A tyrosine at the end of a helix is the landmark of this site, and the starting binder meets it with a cluster of phenylalanines. The target is a virion protein from Gammaproteobacteria, possibly just one domain of it, and the binder is a helical minibinder of 90 residues. Every structure here is a computed model, and every binding outcome is a prediction drawn from those models.

Target sequence: MTLNSSQPRGLRNNNPGNLRGSDAFKWQGEMGRDNKDFVVFDTPENGLRALARILQTYRNRYGLNTIEGVLSRYAPPSENNTESYIKHAVRAMGLSRHTPLTGQDYPRLMAVIVAHENGQQPFSLAQLTEGYKRGFV

Starting binder: MKSSKKVSEEAYRKAMKAGEAFKKKAYAAANSSDEELDKLFFSFFSEVVSLFEKEGLSENSAAALFFRFLDRLFPKDDPELARLMRRVLP

Co-folded model of the target and the binder:
Amino acid sequence: MTLNSSQPRGLRNNNPGNLRGSDAFKWQGEMGRDNKDFVVFDTPENGLRALARILQTYRNRYGLNTIEGVLSRYAPPSENNTESYIKHAVRAMGLSRHTPLTGQDYPRLMAVIVAHENGQQPFSLAQLTEGYKRGFV
Amino acid sequence: MKSSKKVSEEAYRKAMKAGEAFKKKAYAAANSSDEELDKLFFSFFSEVVSLFEKEGLSENSAAALFFRFLDRLFPKDDPELARLMRRVLP
Repeated sequence: MTLNSSQPRGLRNNNPGNLRGSDAFKWQGEMGRDNKDFVVFDTPENGLRALARILQTYRNRYGLNTIEGVLSRYAPPSENNTESYIKHAVRAMGLSRHTPLTGQDYPRLMAVIVAHENGQQPFSLAQLTEGYKRGFV
Repeated sequence: MKSSKKVSEEAYRKAMKAGEAFKKKAYAAANSSDEELDKLFFSFFSEVVSLFEKEGLSENSAAALFFRFLDRLFPKDDPELARLMRRVLP
């Protein structure tokens, strides 16, 4: 179910990962930035794709391939309750925080990130999986 | 007395020294390309991960520790550093 006028910032921006902008590049579908430097995407599909691309970079460039590793970078302690975030993902996914993530785990991790960042998770597994395929694979 | 540290004091000191060296180079390269800045950052990352791996950490654990260490190393009230980091960290 999609909420329009009362949605959290990330969902209003089609940026469910609450990604911040960069002057060095533009994301596919990036229309601009809001007043807090969060990206505004043209579609939620492009926002999910961008979230998946971040997770790919974490795994492929930095070796971050567990719940703990990913969230230590995505949600650092200086700006987040990182342990609460990790516990949320562990509980939701049924995985140890140290278990190497597989391809089937990434859409589920994306769902956790969306839920944690926005307080709600309105995307189907099909939508999350498509974002994963386009951004990660 | 048992420490809660994941790495030795020596490895941590070396990571701090590498971090200070990176910060100095990043400021000096502030007007350089994103590719040059990314190269500096990845060199810093690789150095610290190697230090942590020598302490017995897996690659994944060393990388996770690096990003927690990075978060503590760079003060939030340094807007120039924050701007530089946004050019190389998604």

That tyrosine is the target's Y62. Each mutant is built on, and compared with, the best design so far, called the template. Mutations always refer to the binder.

## Mutant 1: Arginines and the last residue

Q: Binder R68 hydrogen-bonds to target S72 and forms a salt bridge with target E83. Binder R87 has no lasting contact, and the P90 backbone bonds to target R73. What do R68S, R87S and P90Q do?

A: They are predicted to be severely damaging, and the model cannot place the binder reliably. Serine is too short and uncharged to replace the salt bridge, though any of the three could contribute.

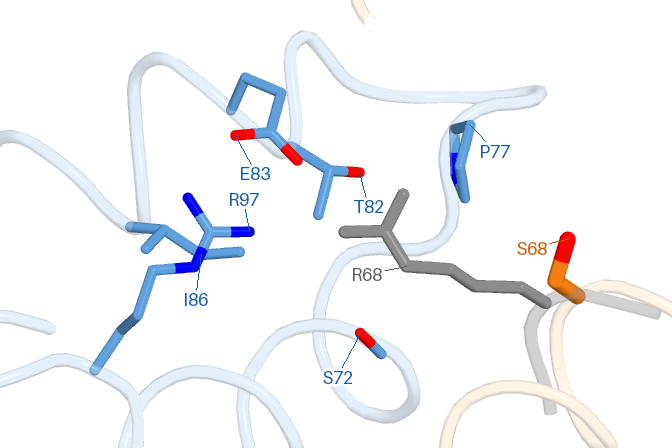
R68S on the template's pose near target S72, E83 and R97, with the old side chain gray, the new one orange and the target blue. Throughout, dashed lines are the polar contacts of just the one model drawn; the discussion ignores those that don't recur across predictions.

## Mutant 2: The N-terminus and helix 2

Q: Binder M1 and S3 make no consistent contact, while F42 rests against target R61 and Y62. How does M1E, S3V, F42M fare?

A: It is expected to enhance affinity and becomes the template. Binder M42 keeps the same partners, and E1 and V3 stay uninvolved. Flexible methionine may fit more comfortably, but the contacts do not explain the gain.

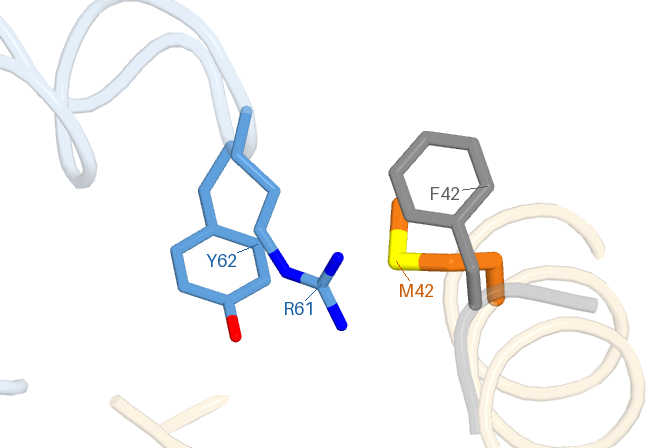
F42M beside target R61 and Y62.

## Mutant 3: An acid and an aromatic

Q: Binder D38 pairs with target R61, and binder F67 lies against target Y62, L64 and R73. What follows from D38N and F67V?

A: A steep drop in predicted affinity, with no dependable binding pose. Losing a salt bridge and shrinking a central hydrophobic side chain are both plausible causes.

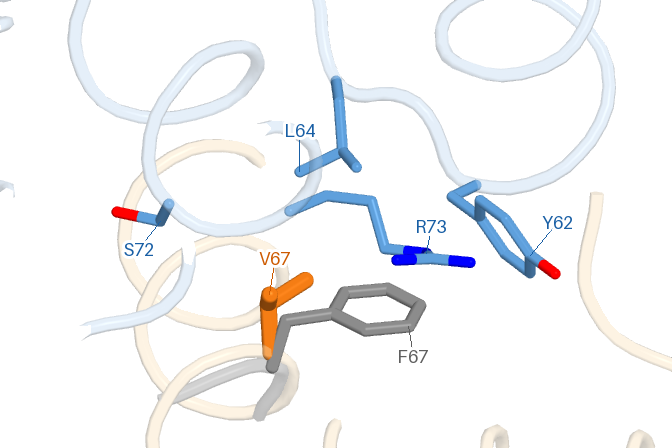
F67V on the template's pose, with target Y62, L64 and R73.

## Mutant 4: Along helix 3

Q: Binder A63 sits against target L64, binder A64 grazes target L64, G69 and S72, and F67 covers target Y62, L64 and R73. What about A63E, A64D and F67Y?

A: These are expected to reduce affinity sharply, leaving the pose uncertain. Two acids and a hydroxyl may be too polar for the surface around target L64.

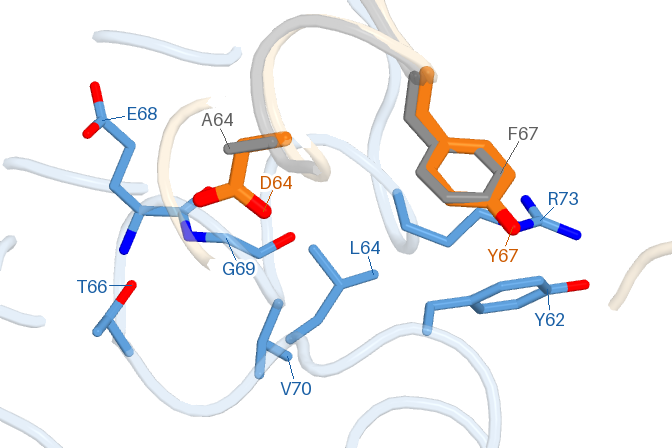
F67Y and A64D on the template's pose, near target Y62, L64 and E68.

## Mutant 5: Position 63

Q: Binder A63 contributes only a methyl group against target L64. What does A63N do alone?

A: It is predicted to be advantageous and joins the template. The asparagine rests on target G63 and hydrogen-bonds to the backbone of target Y62 and G63. The binder's tail also adjusts: V88 bonds to target Y62, and L89 settles against target Y62 and R73 as P90 leaves the tyrosine. A neutral amide probably suits this exposed backbone.

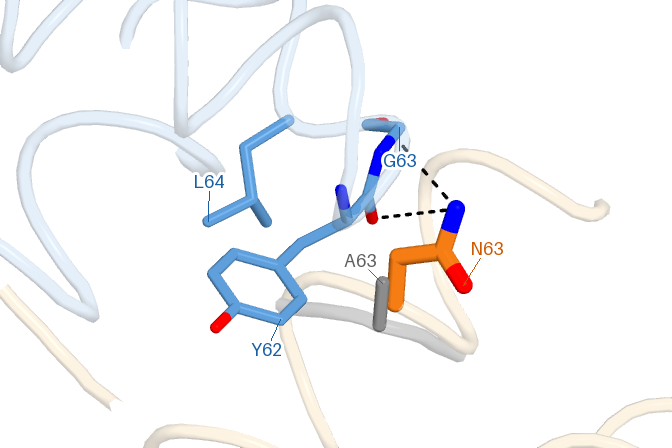
A63N with target Y62, G63 and L64.

## Mutant 6: Positions 63, 64 and 68

Q: Binder N63 bonds to the target backbone, A64 skims target L64, E68, G69 and S72, and R68 engages target S72 and E83. What happens with N63A, A64M and R68T?

A: Predicted affinity falls. Binder A63 returns to target L64, M64 leans on target E68 and G69, and T68 finds no regular partner. The new packing apparently cannot repay the lost polar bonds.

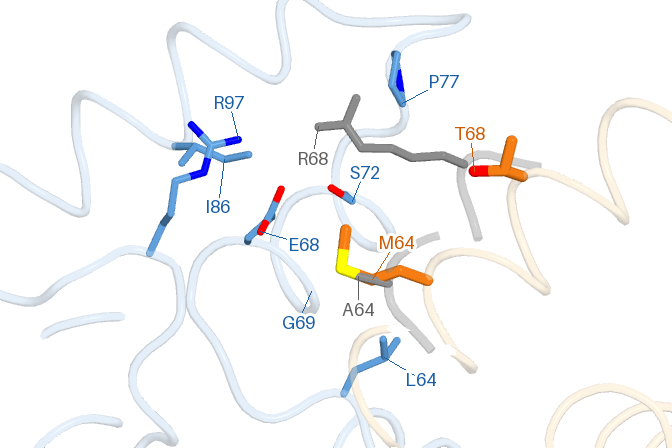
A64M and R68T near target E68, G69 and S72.

## Mutant 7: Position 42

Q: Binder M42 lies against target R61 and Y62. What is the effect of M42E?

A: It is predicted to be highly damaging. The glutamate gains a salt bridge to target R61 but gives up the packing on both residues. Nonpolar cover seems to matter more here than a matching charge.

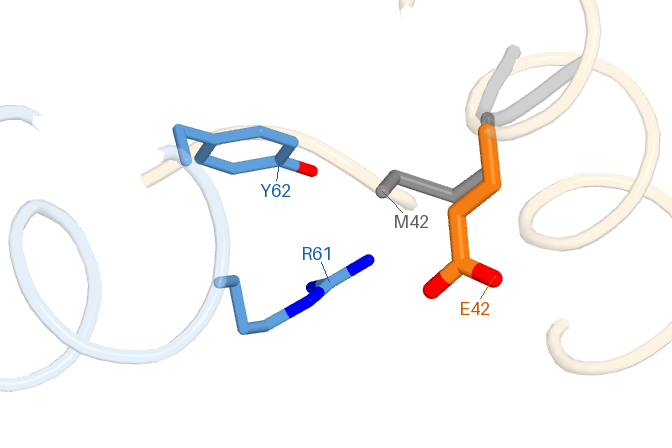
M42E beside target R61 and Y62.

## Mutant 8: Positions 42 and 90

Q: Binder M42 covers target R61 and Y62, while P90 nestles against target I54 and T57 and bonds to R73. How do M42V and P90R fare?

A: They are expected to reduce affinity. Valine no longer reaches the target, and binder R90 keeps target T57 and R73 but loses I54. Binder F41 and L89 also leave target Y62, so thinner hydrophobic packing is a likely cause.

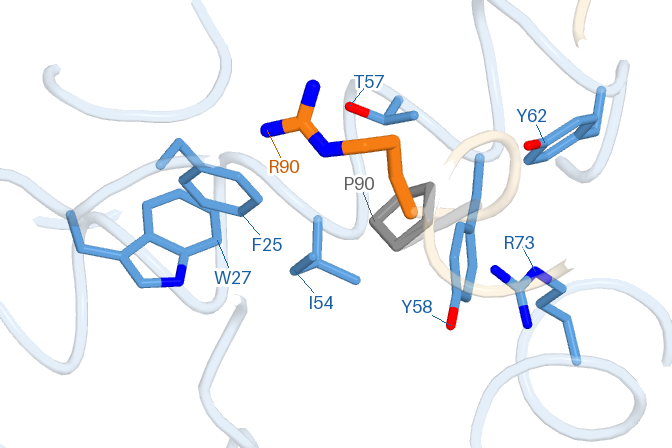
P90R among target I54, T57, Y58 and R73.

## Mutant 9: A loop and the tail

Q: Binder K76 bonds to the backbone of target S78, R87 touches target A24, and L89 lies on target Y62 and R73. What comes of K76H, R87W and L89K?

A: The combination is predicted to be damaging, and the binder shifts. Binder H76 meets target P77, W87 meets target A24 and F25, and K89 moves to target Y74. These contacts may not offset losing leucine's cover of the tyrosine.

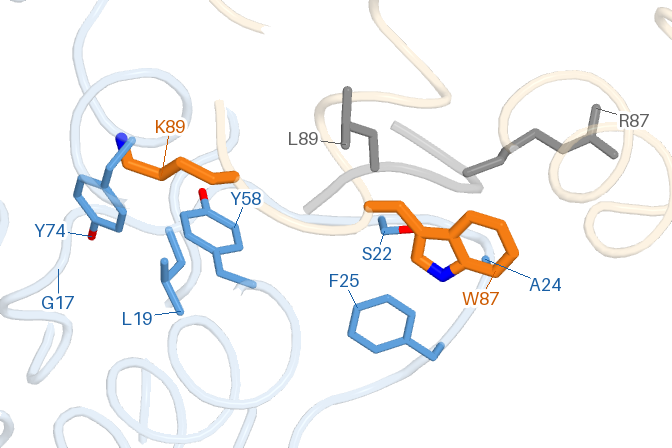
L89K and R87W near target A24, F25 and Y74, with the old binder laid onto the new pose.

## Mutant 10: Positions 67, 76 and 83

Q: Binder F67 spans target Y62, L64 and R73, K76 bonds to target S78, and binder R83 brushes target D23. What do F67I, K76R and R83E do?

A: They are expected to reduce affinity greatly. Isoleucine loses target Y62. Binder R76 and E83 each make a backbone hydrogen bond, but R76 lands near target R73, and E83 near target D23 and D37. Repulsion and lost packing may both count.

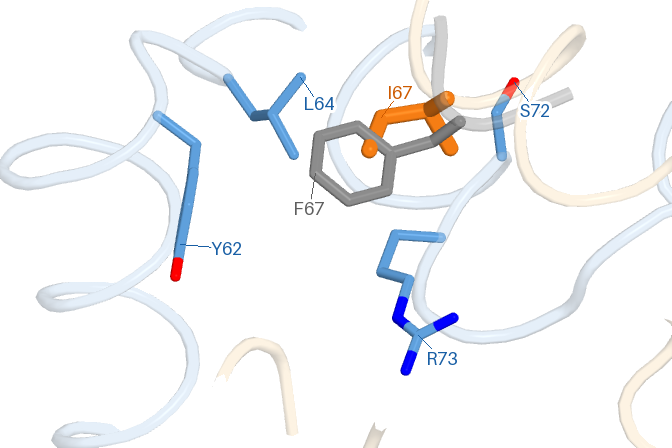
F67I with target Y62, L64, S72 and R73.

## Mutant 11: Helices 2 and 4

Q: Binder D38 pairs with target R61, F41 touches target Y62, and R87 touches target A24. What about D38N, F41A and R87L?

A: The predicted damage is severe, and no convincing pose emerges. Helix 2 gives up both a charge and a ring, which probably loosens its hold, although no single mutation can be blamed.

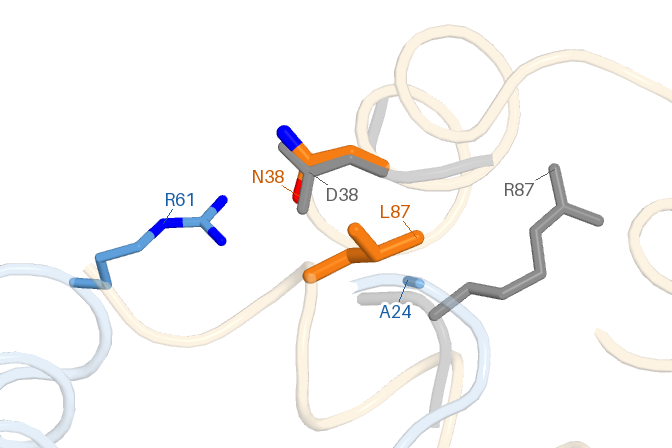
R87L and D38N on the template's pose, with target A24 and R61.

## Mutant 12: Positions 67, 71 and 89

Q: Binder F67 and L89 both touch target Y62 and R73, while D71 rests on target P76 and bonds to S78. How does F67L, D71K, L89W fare?

A: Expected affinity drops steeply, and the model finds no trustworthy placement. Lysine cannot accept aspartate's hydrogen bonds, and the other changes may spoil the fit around the tyrosine.

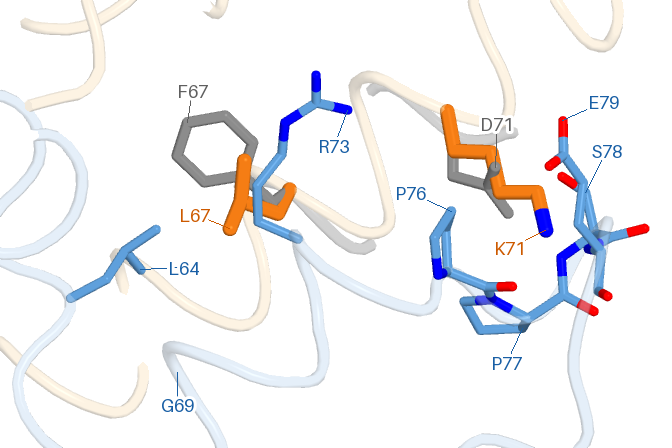
F67L and D71K on the template's pose, near target L64, R73, P76 and S78.

## Mutant 13: Positions 64 and 68

Q: Binder A64 lightly meets target E68 and its neighbors, and binder R68 engages target S72 and E83. What follows from A64R and R68Y?

A: The pair is predicted to be very damaging. Binder R64 forms a salt bridge with target E68, and Y68 bonds to target S72 and rests on P77. The bridge to target E83 is gone, but the contacts hardly explain so large a loss.

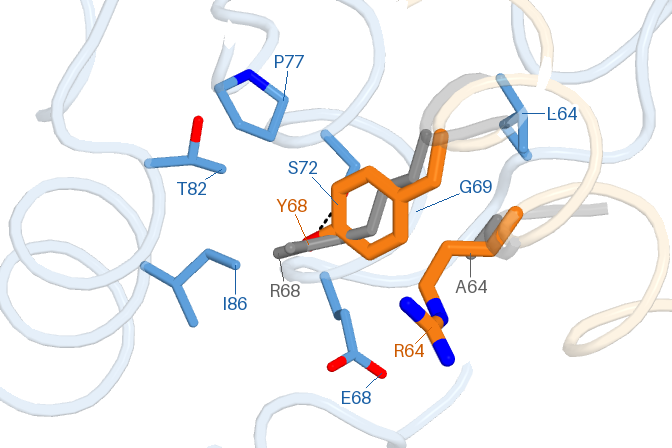
R68Y and A64R near target E68, S72 and P77.

## Mutant 14: Position 68

Q: Binder R68 bonds to target S72 and E83, but also lies near the positive target R97. What does R68L do alone?

A: It is expected to reduce affinity. Leucine lies against target S72 and P77 with no polar bonds, suggesting that arginine's bonds outweigh the nearby repulsion.

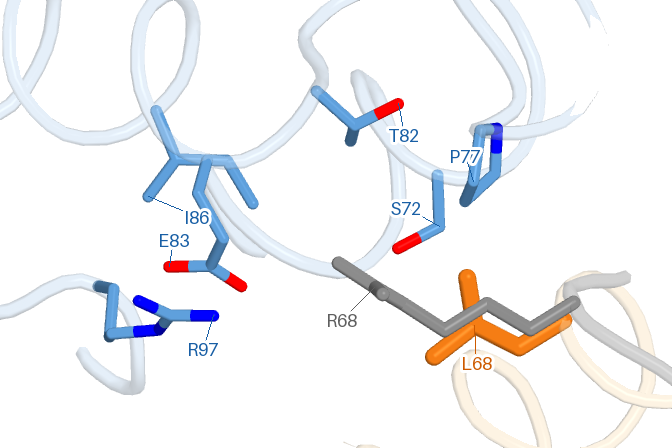
R68L with target S72, P77, E83 and R97.

## Mutant 15: Position 71

Q: Binder D71 touches target P76 and hydrogen-bonds to both the side chain and backbone of target S78. What is the effect of D71E?

A: One extra methylene is predicted to be severely damaging. Glutamate touches target P76 and P77 and keeps the bond to the serine's side chain, but loses its backbone. This loop appears to need aspartate's shorter reach.

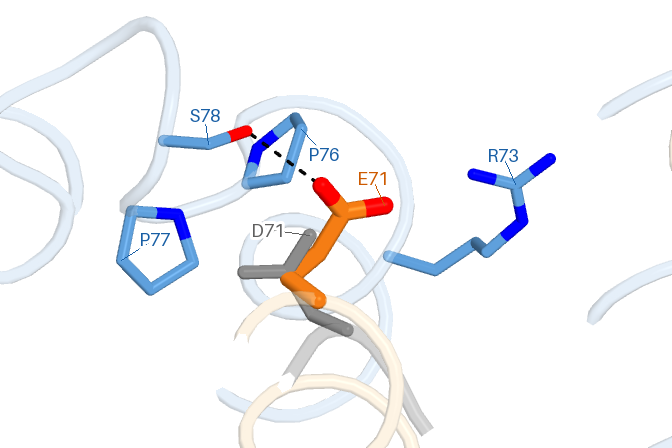
D71E beside target P76, P77 and S78.

## Mutant 16: Position 67

Q: Binder F67 sits among target Y62, L64 and R73. What happens with F67K alone?

A: Affinity is expected to fall drastically, with no reliable pose. Lysine probably fails to fill the ring's space while bringing a positive charge toward target R73.

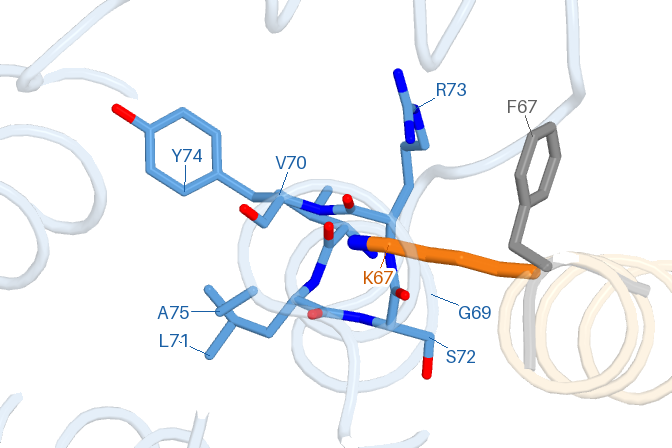
F67K on the template's pose, near target S72, R73 and Y74.

## Mutant 17: Positions 34 and 89

Q: Binder D34 grazes target A24, and L89 lies against target Y62 and R73. What do D34N and L89I do?

A: They are predicted to be advantageous and enter the template. Binder N34 settles on target A24, while I89 keeps leucine's partners and adds a backbone bond to target R73. Binder R83 now pairs with target D23, and P90 bonds to target Y58. Removing an acid near target D23 could help, as could a better-seated tail.

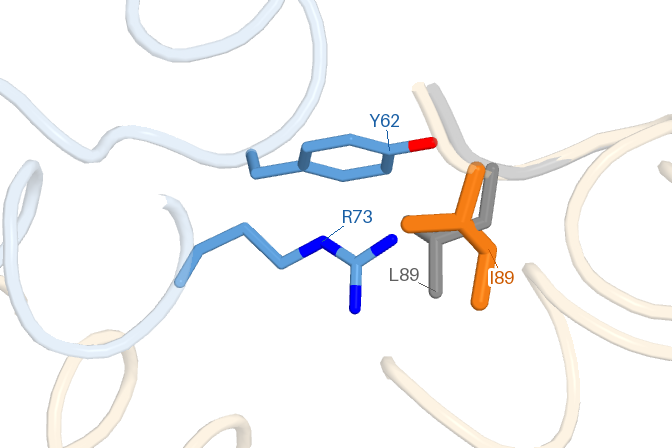
L89I with target Y62 and R73.

## Mutant 18: Positions 13, 61 and 88

Q: Binder R13 and S61 have no regular partners, and the V88 backbone bonds to target Y62. What about R13E, S61R and V88I?

A: They are predicted to be tolerated, with affinity about unchanged, so the template stays. Binder E13 remains uninvolved, binder R61 reaches target H98, and I88 keeps the backbone bond, which probably depends little on this side-chain swap.

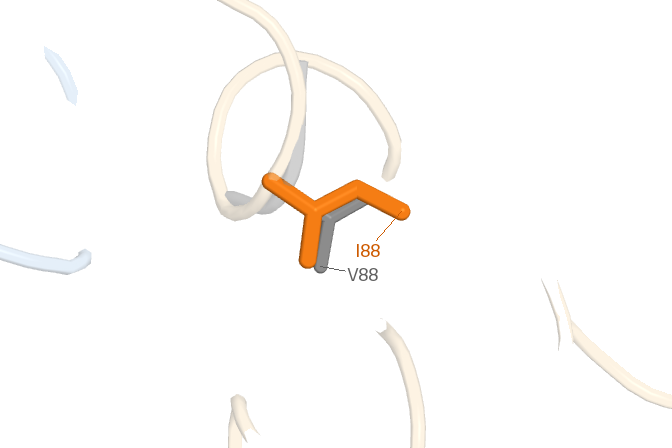
V88I, with no target residue close enough to draw.

## What the target wants

The best design is mutant 17, carrying M1E, S3V, D34N, F42M, A63N and L89I. Its modeled interface is confident, and its predicted affinity is far better than the starting binder's.

Final binder: EKVSKKVSEEAYRKAMKAGEAFKKKAYAAANSSNEELDKLFMSFFSEVVSLFEKEGLSENSANALFFRFLDRLFPKDDPELARLMRRVIP

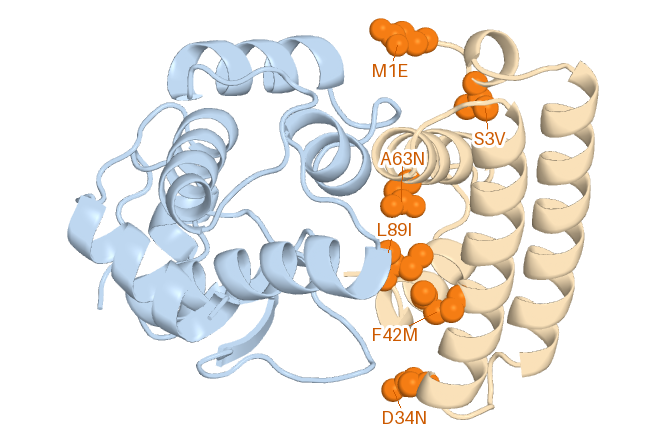
The final complex, with the target pale blue, the binder pale orange and changed side chains as orange spheres.

The predictions favor a hydrophobic collar around target Y62: phenylalanine at binder positions 41, 45 and 67, methionine at 42 and isoleucine at 89, with P90 against target I54 and T57. Single mutations argue against glutamate at 42 and lysine at 67. The rest of the collar is supported only by contacts or combined changes.

Around it, the predictions favor precisely sized polar groups: binder N63 for the backbone of target Y62 and G63, D71 for target S78, and R68 for target S72 and E83. The final model also pairs binder D38, R83 and R86 with target R61, D23 and D37, respectively. They disfavor lengthening the acid at 71, making 68 hydrophobic, or trading the tyrosine's nonpolar cover for a new salt bridge.